Computed Changes to a Binder for a Bacterial Peptidase-like Domain

The target is a bacterial Xaa-Pro dipeptidyl-peptidase-like domain-containing protein.

Target sequence: MSREDITFQSDGLKLVGHFYKPDHIDPPYPTIVMGGGWCYVKELIQPEYAEHFVKQGIAALAFDYRNLGESEGEPRQHISPWDQIFDIINATTYATTRDDVDTSRIGVWGISYAGGHVFPVGAMDSRHKLLISVVPMVDGWYNTLRANSNVSLRAHWAHIEKDREERFHSGKDGRIAHSAHPHDEPSSWPAPETWPVFKKFKESVAPNHEHWTTVRSAELAMMYDVRPFMQRIIHQPVLMVTSWYDDITMTEHEVPAFNTIPSPRKELVQVGGDASHMSLYDNADHVDIVGKACADFAKKYL

Starting binder sequence, the first baseline: MLTKRERIDRFRRRIIAIVEFNGGGPLDRELRDSALARLDALADSDSDDDEALNAPFDEFQRAYLEDENVRILEP

Every structure and every effect described here was computed by a structure prediction model; no binding was measured.

The binder is altered by A17→G, a replacement in its first helix. Its predicted grip on the target is thereby tightened, and G17 enters the baseline. The alanine only grazes the target's R146, and the glycine does little more, brushing Y142 and R146. The larger changes are in its neighbours. The binder's R10 gains a salt bridge with the target's E193 and a hydrogen bond to the backbone of P190, while R13 gains one to the backbone of R146. Glycine's small size may let the helix settle a little differently, though the contacts only hint at this.

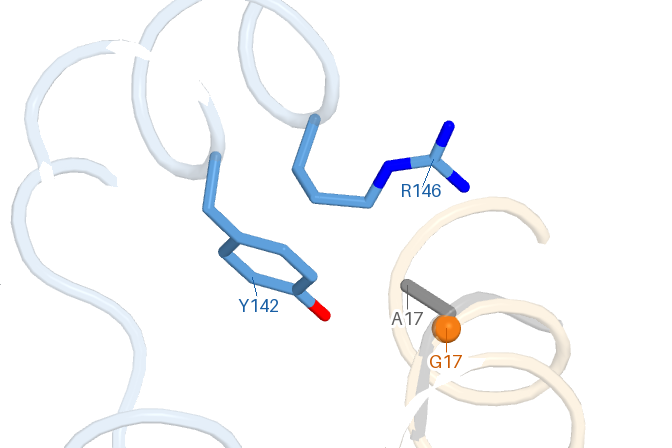
The A17→G replacement near target residues Y142 and R146, with the old side chain in gray, the new one in orange and the target's residues in blue; the old binder is laid onto the new pose. Throughout, dashed lines are the polar contacts of just the one model drawn; only those that persist from model to model count as bonds in the text.

For the variant with R13→H in the first helix and R71→M in the loop near the binder's end, we'd expect binding to be on par with the baseline's, so the baseline stands. R13 reaches the backbone of the target's R146, A147 and N148 and lies against N148. H13 keeps only the link to the backbone of R146 and adds a hydrogen bond to that residue's side chain. At position 71 the backbone pairing with L268 and Q270 persists, and the methionine also rests on V269. Gains and losses appear to offset each other, perhaps because much of the contact at position 71 comes from the backbone, which a new side chain need not disturb.

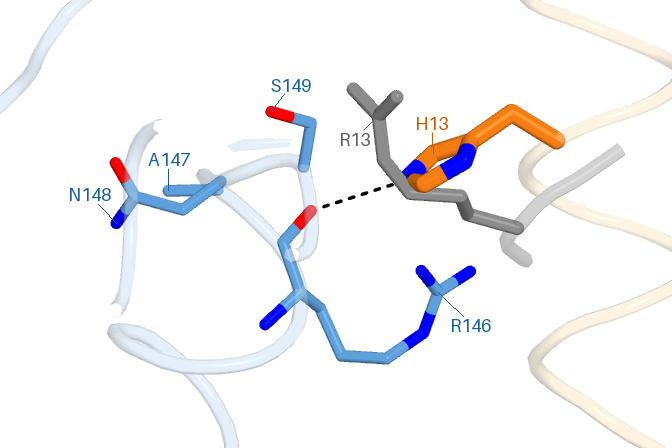
The R13→H replacement, with target residues R146, A147, N148 and S149.

The F57→Q variant, modelled in complex with the target, is seemingly a weaker binder, and the baseline keeps its phenylalanine. F57 sits in the third helix, where its ring lies against the target's Y245. The model cannot place Q57 with any confidence. A likely reason is that a polar, flexible glutamine is a poor substitute for an aromatic ring beside a tyrosine.

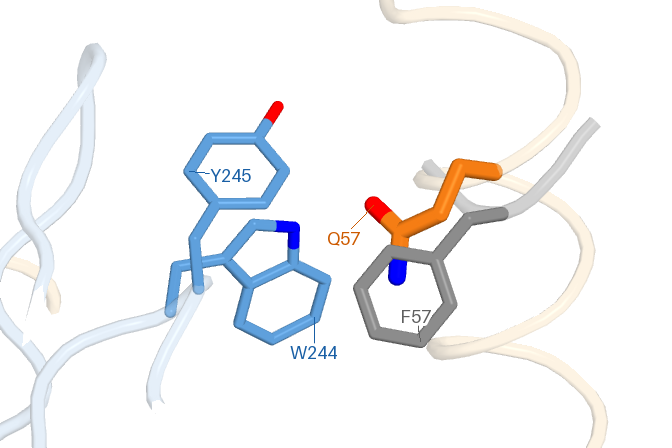
The F57→Q replacement, with target residues W244 and Y245.

R71→E: a better binder, by prediction, and E71 joins the baseline. The arginine in this loop pairs through its backbone with the target's L268 and Q270. The glutamate keeps the pairing with Q270, loses the one with L268, and rests against V269. Nearby, I72 comes to lie on Q270, while E74 gives up a hydrogen bond to the backbone of G273. This is a modest exchange, and the contacts do not really explain the gain.

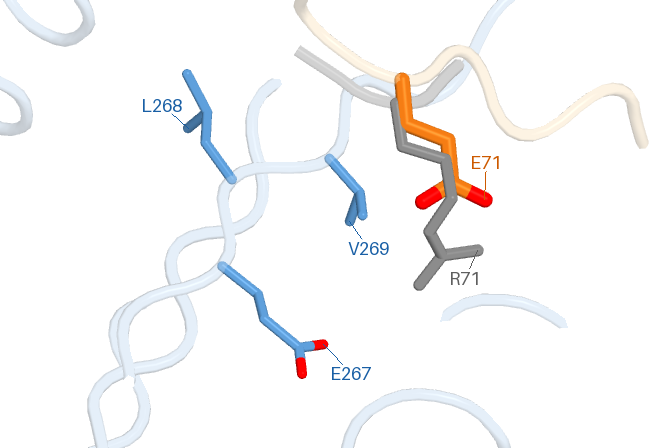
The R71→E replacement, with target residues E267, L268 and V269.

Here's what D58→G does to this binder: it lowers the predicted affinity, and D58 is retained. The aspartate, in the third helix, forms hydrogen bonds with the target's W244 and Y245 and lies against Y245. The glycine merely skims both residues. Elsewhere, R14 loses its salt bridge with D247, though it still touches that residue. Glycine has no side chain with which to form the lost hydrogen bonds, which probably accounts for much of the drop.

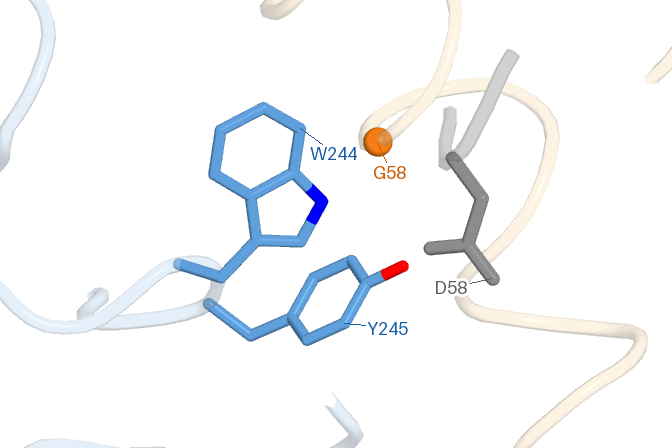
The D58→G replacement, with target residues W244 and Y245.

The binder is altered by L65→G, further along the third helix. Its predicted grip on the target is thereby greatly loosened, and the baseline is unchanged. L65 is wedged against the target's W244 and Q270; G65 has no lasting contact with the target at all. The binder's Q61 also loses its hydrogen bond to the backbone of W244, and R14 loses its salt bridge with D247. The simplest inference is that a bulky, greasy side chain is needed beside the tryptophan, and glycine leaves a gap.

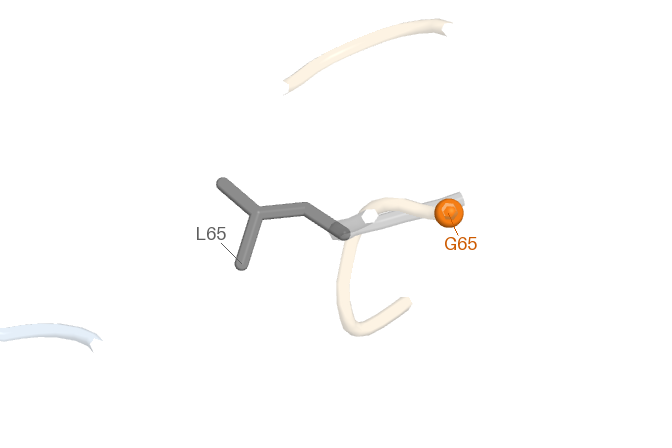
The L65→G replacement, with the old binder laid onto the new pose; no target residue lies close enough to be drawn.

For the variant with D58→K in the third helix and E71→V in the end loop, we'd expect binding to be weaker than the baseline's, so neither replacement is kept. K58 still leans on the target's W244 but forms none of the hydrogen bonds that D58 makes with W244 and Y245. V71 regains the backbone pairing with L268 alongside that with Q270, and gives up the contact with V269. The earlier D58→G candidate also lost those hydrogen bonds and also fared worse, so position 58 is a plausible source of the harm. The share due to V71 cannot be separated.

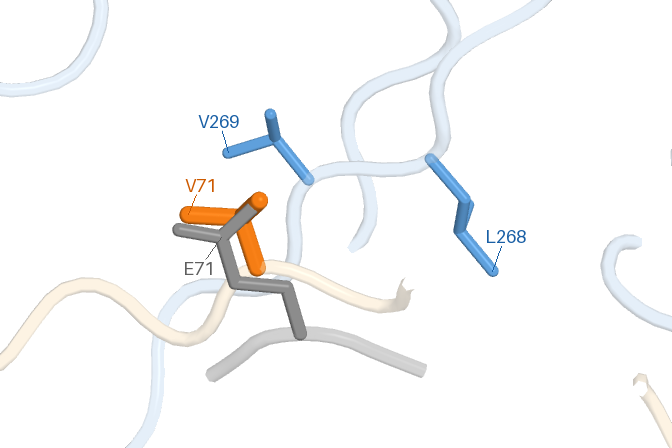
The E71→V replacement, with target residues L268 and V269.

The variant with Q61→L and E68→Q, both in the third helix, modelled in complex with the target, is seemingly a stronger binder, and both replacements are carried forward. Q61 lies against the target's W244 and bonds to its backbone; L61 keeps the first contact and drops the second. Q68 touches V255 and forms a hydrogen bond with N259, just as E68 did. What changes at 68 is charge, since glutamine is neutral, but the contacts do not show which replacement matters.

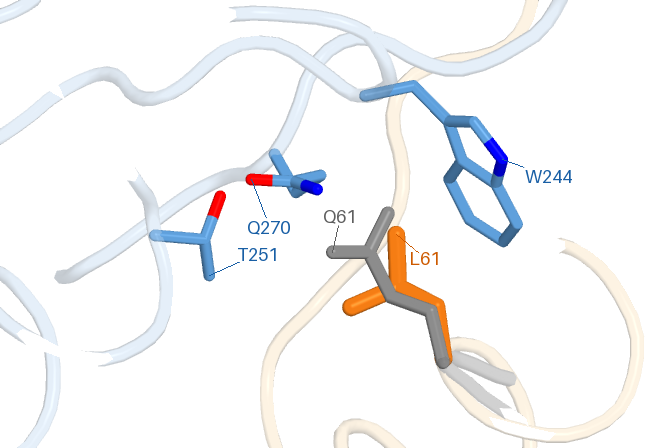
The Q61→L replacement, with target residues W244, T251 and Q270.

R10→K: no real change in predicted binding, and R10 stays in the baseline. In the first helix, R10 has salt bridges with the target's E193 and D247 and a hydrogen bond to the backbone of P190. K10 retains only the D247 salt bridge and its contact with that residue. Both side chains are positively charged, which may be why the exchange costs so little.

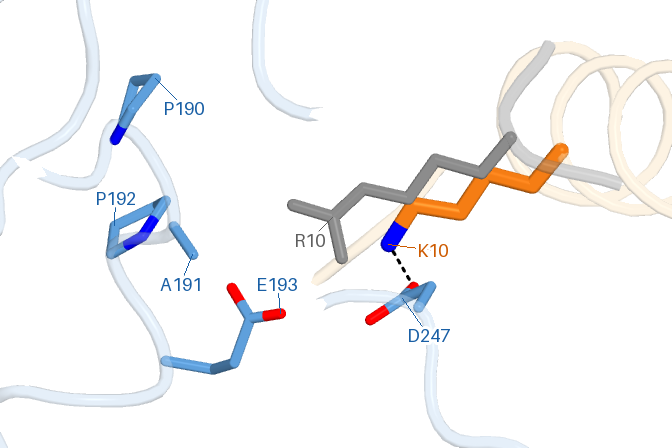
The R10→K replacement, with target residues P190, A191, P192, E193 and D247.

Here's what L61→Q does to this binder: it keeps the predicted affinity about the same, and L61 remains. This restores the earlier glutamine while leaving Q68 in place. Q61 recovers its hydrogen bond to the backbone of the target's W244 and still lies against that residue, with no visible benefit. Since either side chain serves at 61, the earlier gain from the paired replacements more likely came from E68→Q, although that replacement was never modelled alone.

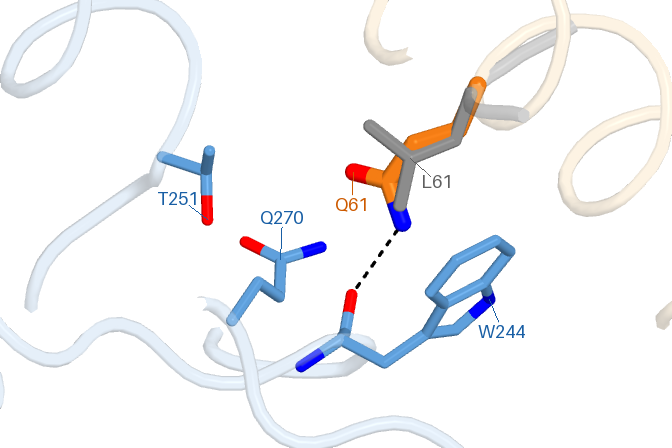
The L61→Q replacement, with target residues W244, T251 and Q270.

The binder is altered by F21→N in the first helix and E71→P in the end loop. Its predicted grip on the target is thereby tightened, and both enter the baseline. F21 lies against the target's Y142 and H253; N21 stays on Y142, adds a hydrogen bond to it, and leaves H253. P71 preserves the backbone pairing with Q270 but loses the contact with V269. A polar asparagine may suit the tyrosine's polar hydroxyl group, but the two replacements came together and the credit cannot be divided.

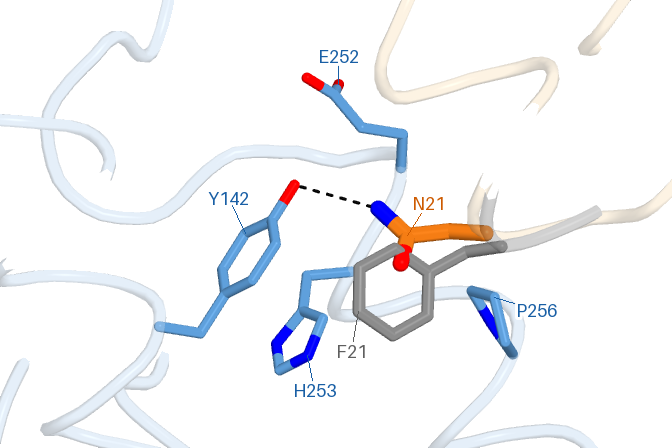
The F21→N replacement, with target residues Y142, E252, H253 and P256.

For the variant with N22→S in the first helix and V70→I in the end loop, we'd expect binding to be on par with the baseline's, which therefore stands. N22 bonds to the backbone of the target's E252 and rests on P256; the shorter S22 has no stable contact. V70 touches L268 and V269, whereas I70 touches V255 and L268. Isoleucine is as greasy as valine and slightly larger, so it may compensate for what is lost at 22, but this remains a guess.

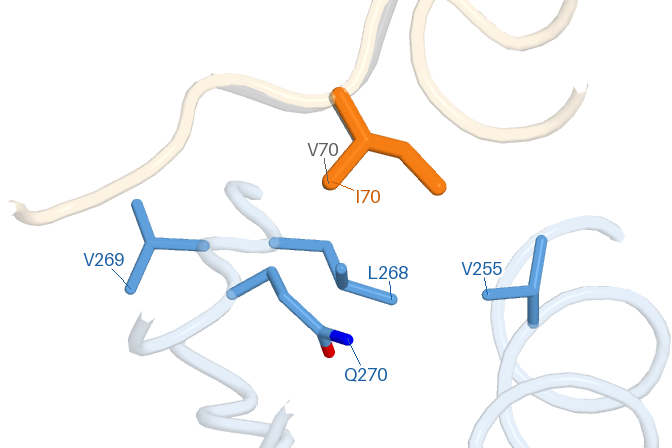
The V70→I replacement, with target residues V255, L268, V269 and Q270.

The R13→Q variant, modelled in complex with the target, is seemingly no different as a binder, and R13 is kept. In the first helix, the arginine's side chain bonds to the backbone of the target's R146 and N148, and its own backbone bonds to R146. Q13 keeps only the bond from its backbone. The side-chain bonds thus appear to add little, perhaps because a positive charge gains nothing from facing another arginine.

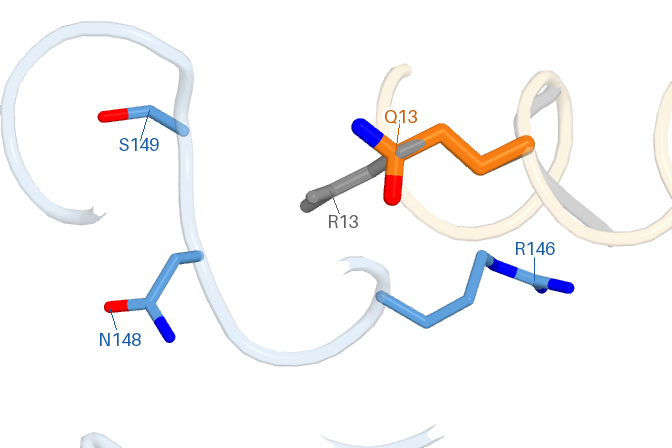
The R13→Q replacement, with target residues R146, N148 and S149.

I18→R in the first helix with N54→M in the third: a worse binder, by prediction, and the baseline is unchanged. Both I18 and R18 lie against the target's E252. N54 forms a hydrogen bond with Y245 and rests on it; M54 keeps only the second contact. Methionine's nonpolar side chain cannot replace that bond, which may be part of the cost, but the effect of R18 is not isolated.

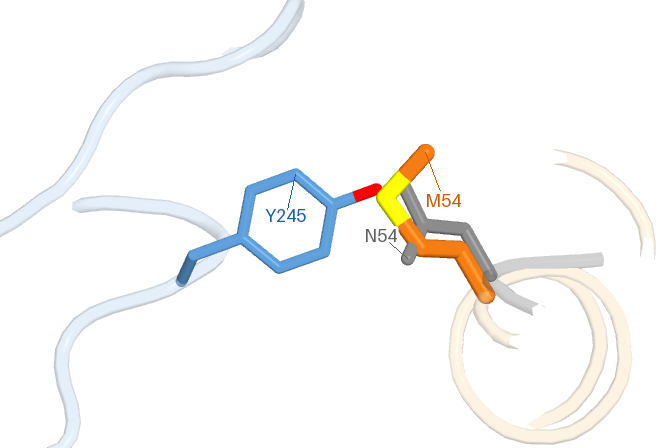
The N54→M replacement, with target residue Y245.

Here's what N21→Y in the first helix and E74→L in the end loop do to this binder: they lower the predicted affinity greatly, and neither is kept. N21 has a hydrogen bond with the target's Y142. Y21 touches Y142 and H253 without that bond, much as F21 did. E74 only skirts G272, G273 and I289, while L74 rests on G272, and the neighbouring L73 loses its backbone bond to G272. Either replacement could be responsible, and the contacts seem too small a change to explain so large a drop.

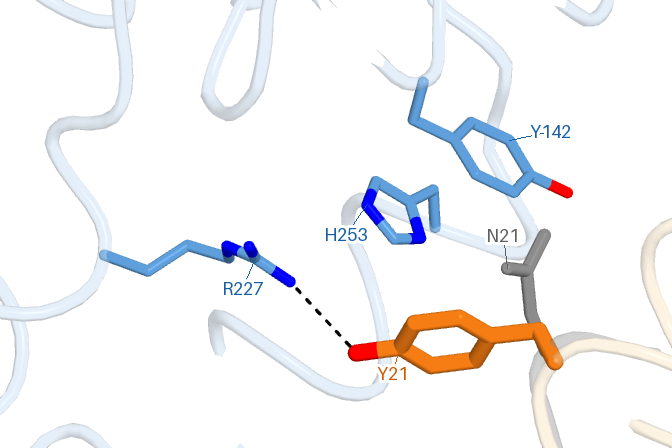
The N21→Y replacement, with target residues Y142, R227 and H253 and the old binder laid onto the new pose.

The best design overall is therefore the baseline carrying G17, N21, L61, Q68 and P71, predicted to bind far better than the starting binder.

Final binder sequence: MLTKRERIDRFRRRIIGIVENNGGGPLDRELRDSALARLDALADSDSDDDEALNAPFDEFLRAYLEDQNVPILEP

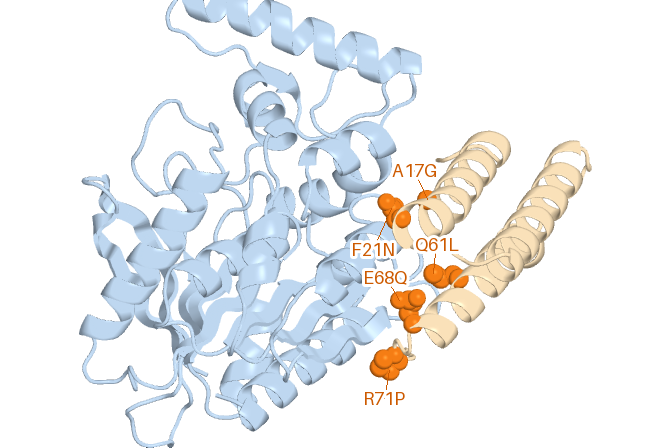
The whole final complex, with the target in pale blue, the binder in pale orange and the side chains that differ from the start as orange spheres.

The predictions favor a binder that covers the target's W244 and Y245 with its third helix. Position 57 wants an aromatic ring, 58 an acid that can form hydrogen bonds, and 65 a bulky, greasy side chain; glycine at 58 or 65, or glutamine at 57, is best avoided. Position 61 accepts leucine or glutamine. Neutral glutamine at 68 looks favorable, with some doubt.

On the first helix, position 10 wants a positive charge to meet D247, and arginine or lysine will do. R14 meets D247 and E252 in the final design, but was never varied. Glycine suits 17, and 13 is tolerant. Asparagine at 21 appears preferable to a large aromatic, though each comparison there included a second replacement.

The end loop pairs with the target's strand at L268 to G272, largely through its backbone. At 71 glutamate improves on arginine, and proline arrived with a further gain that it may not own. Position 74 is best left alone until E74→L is tested by itself.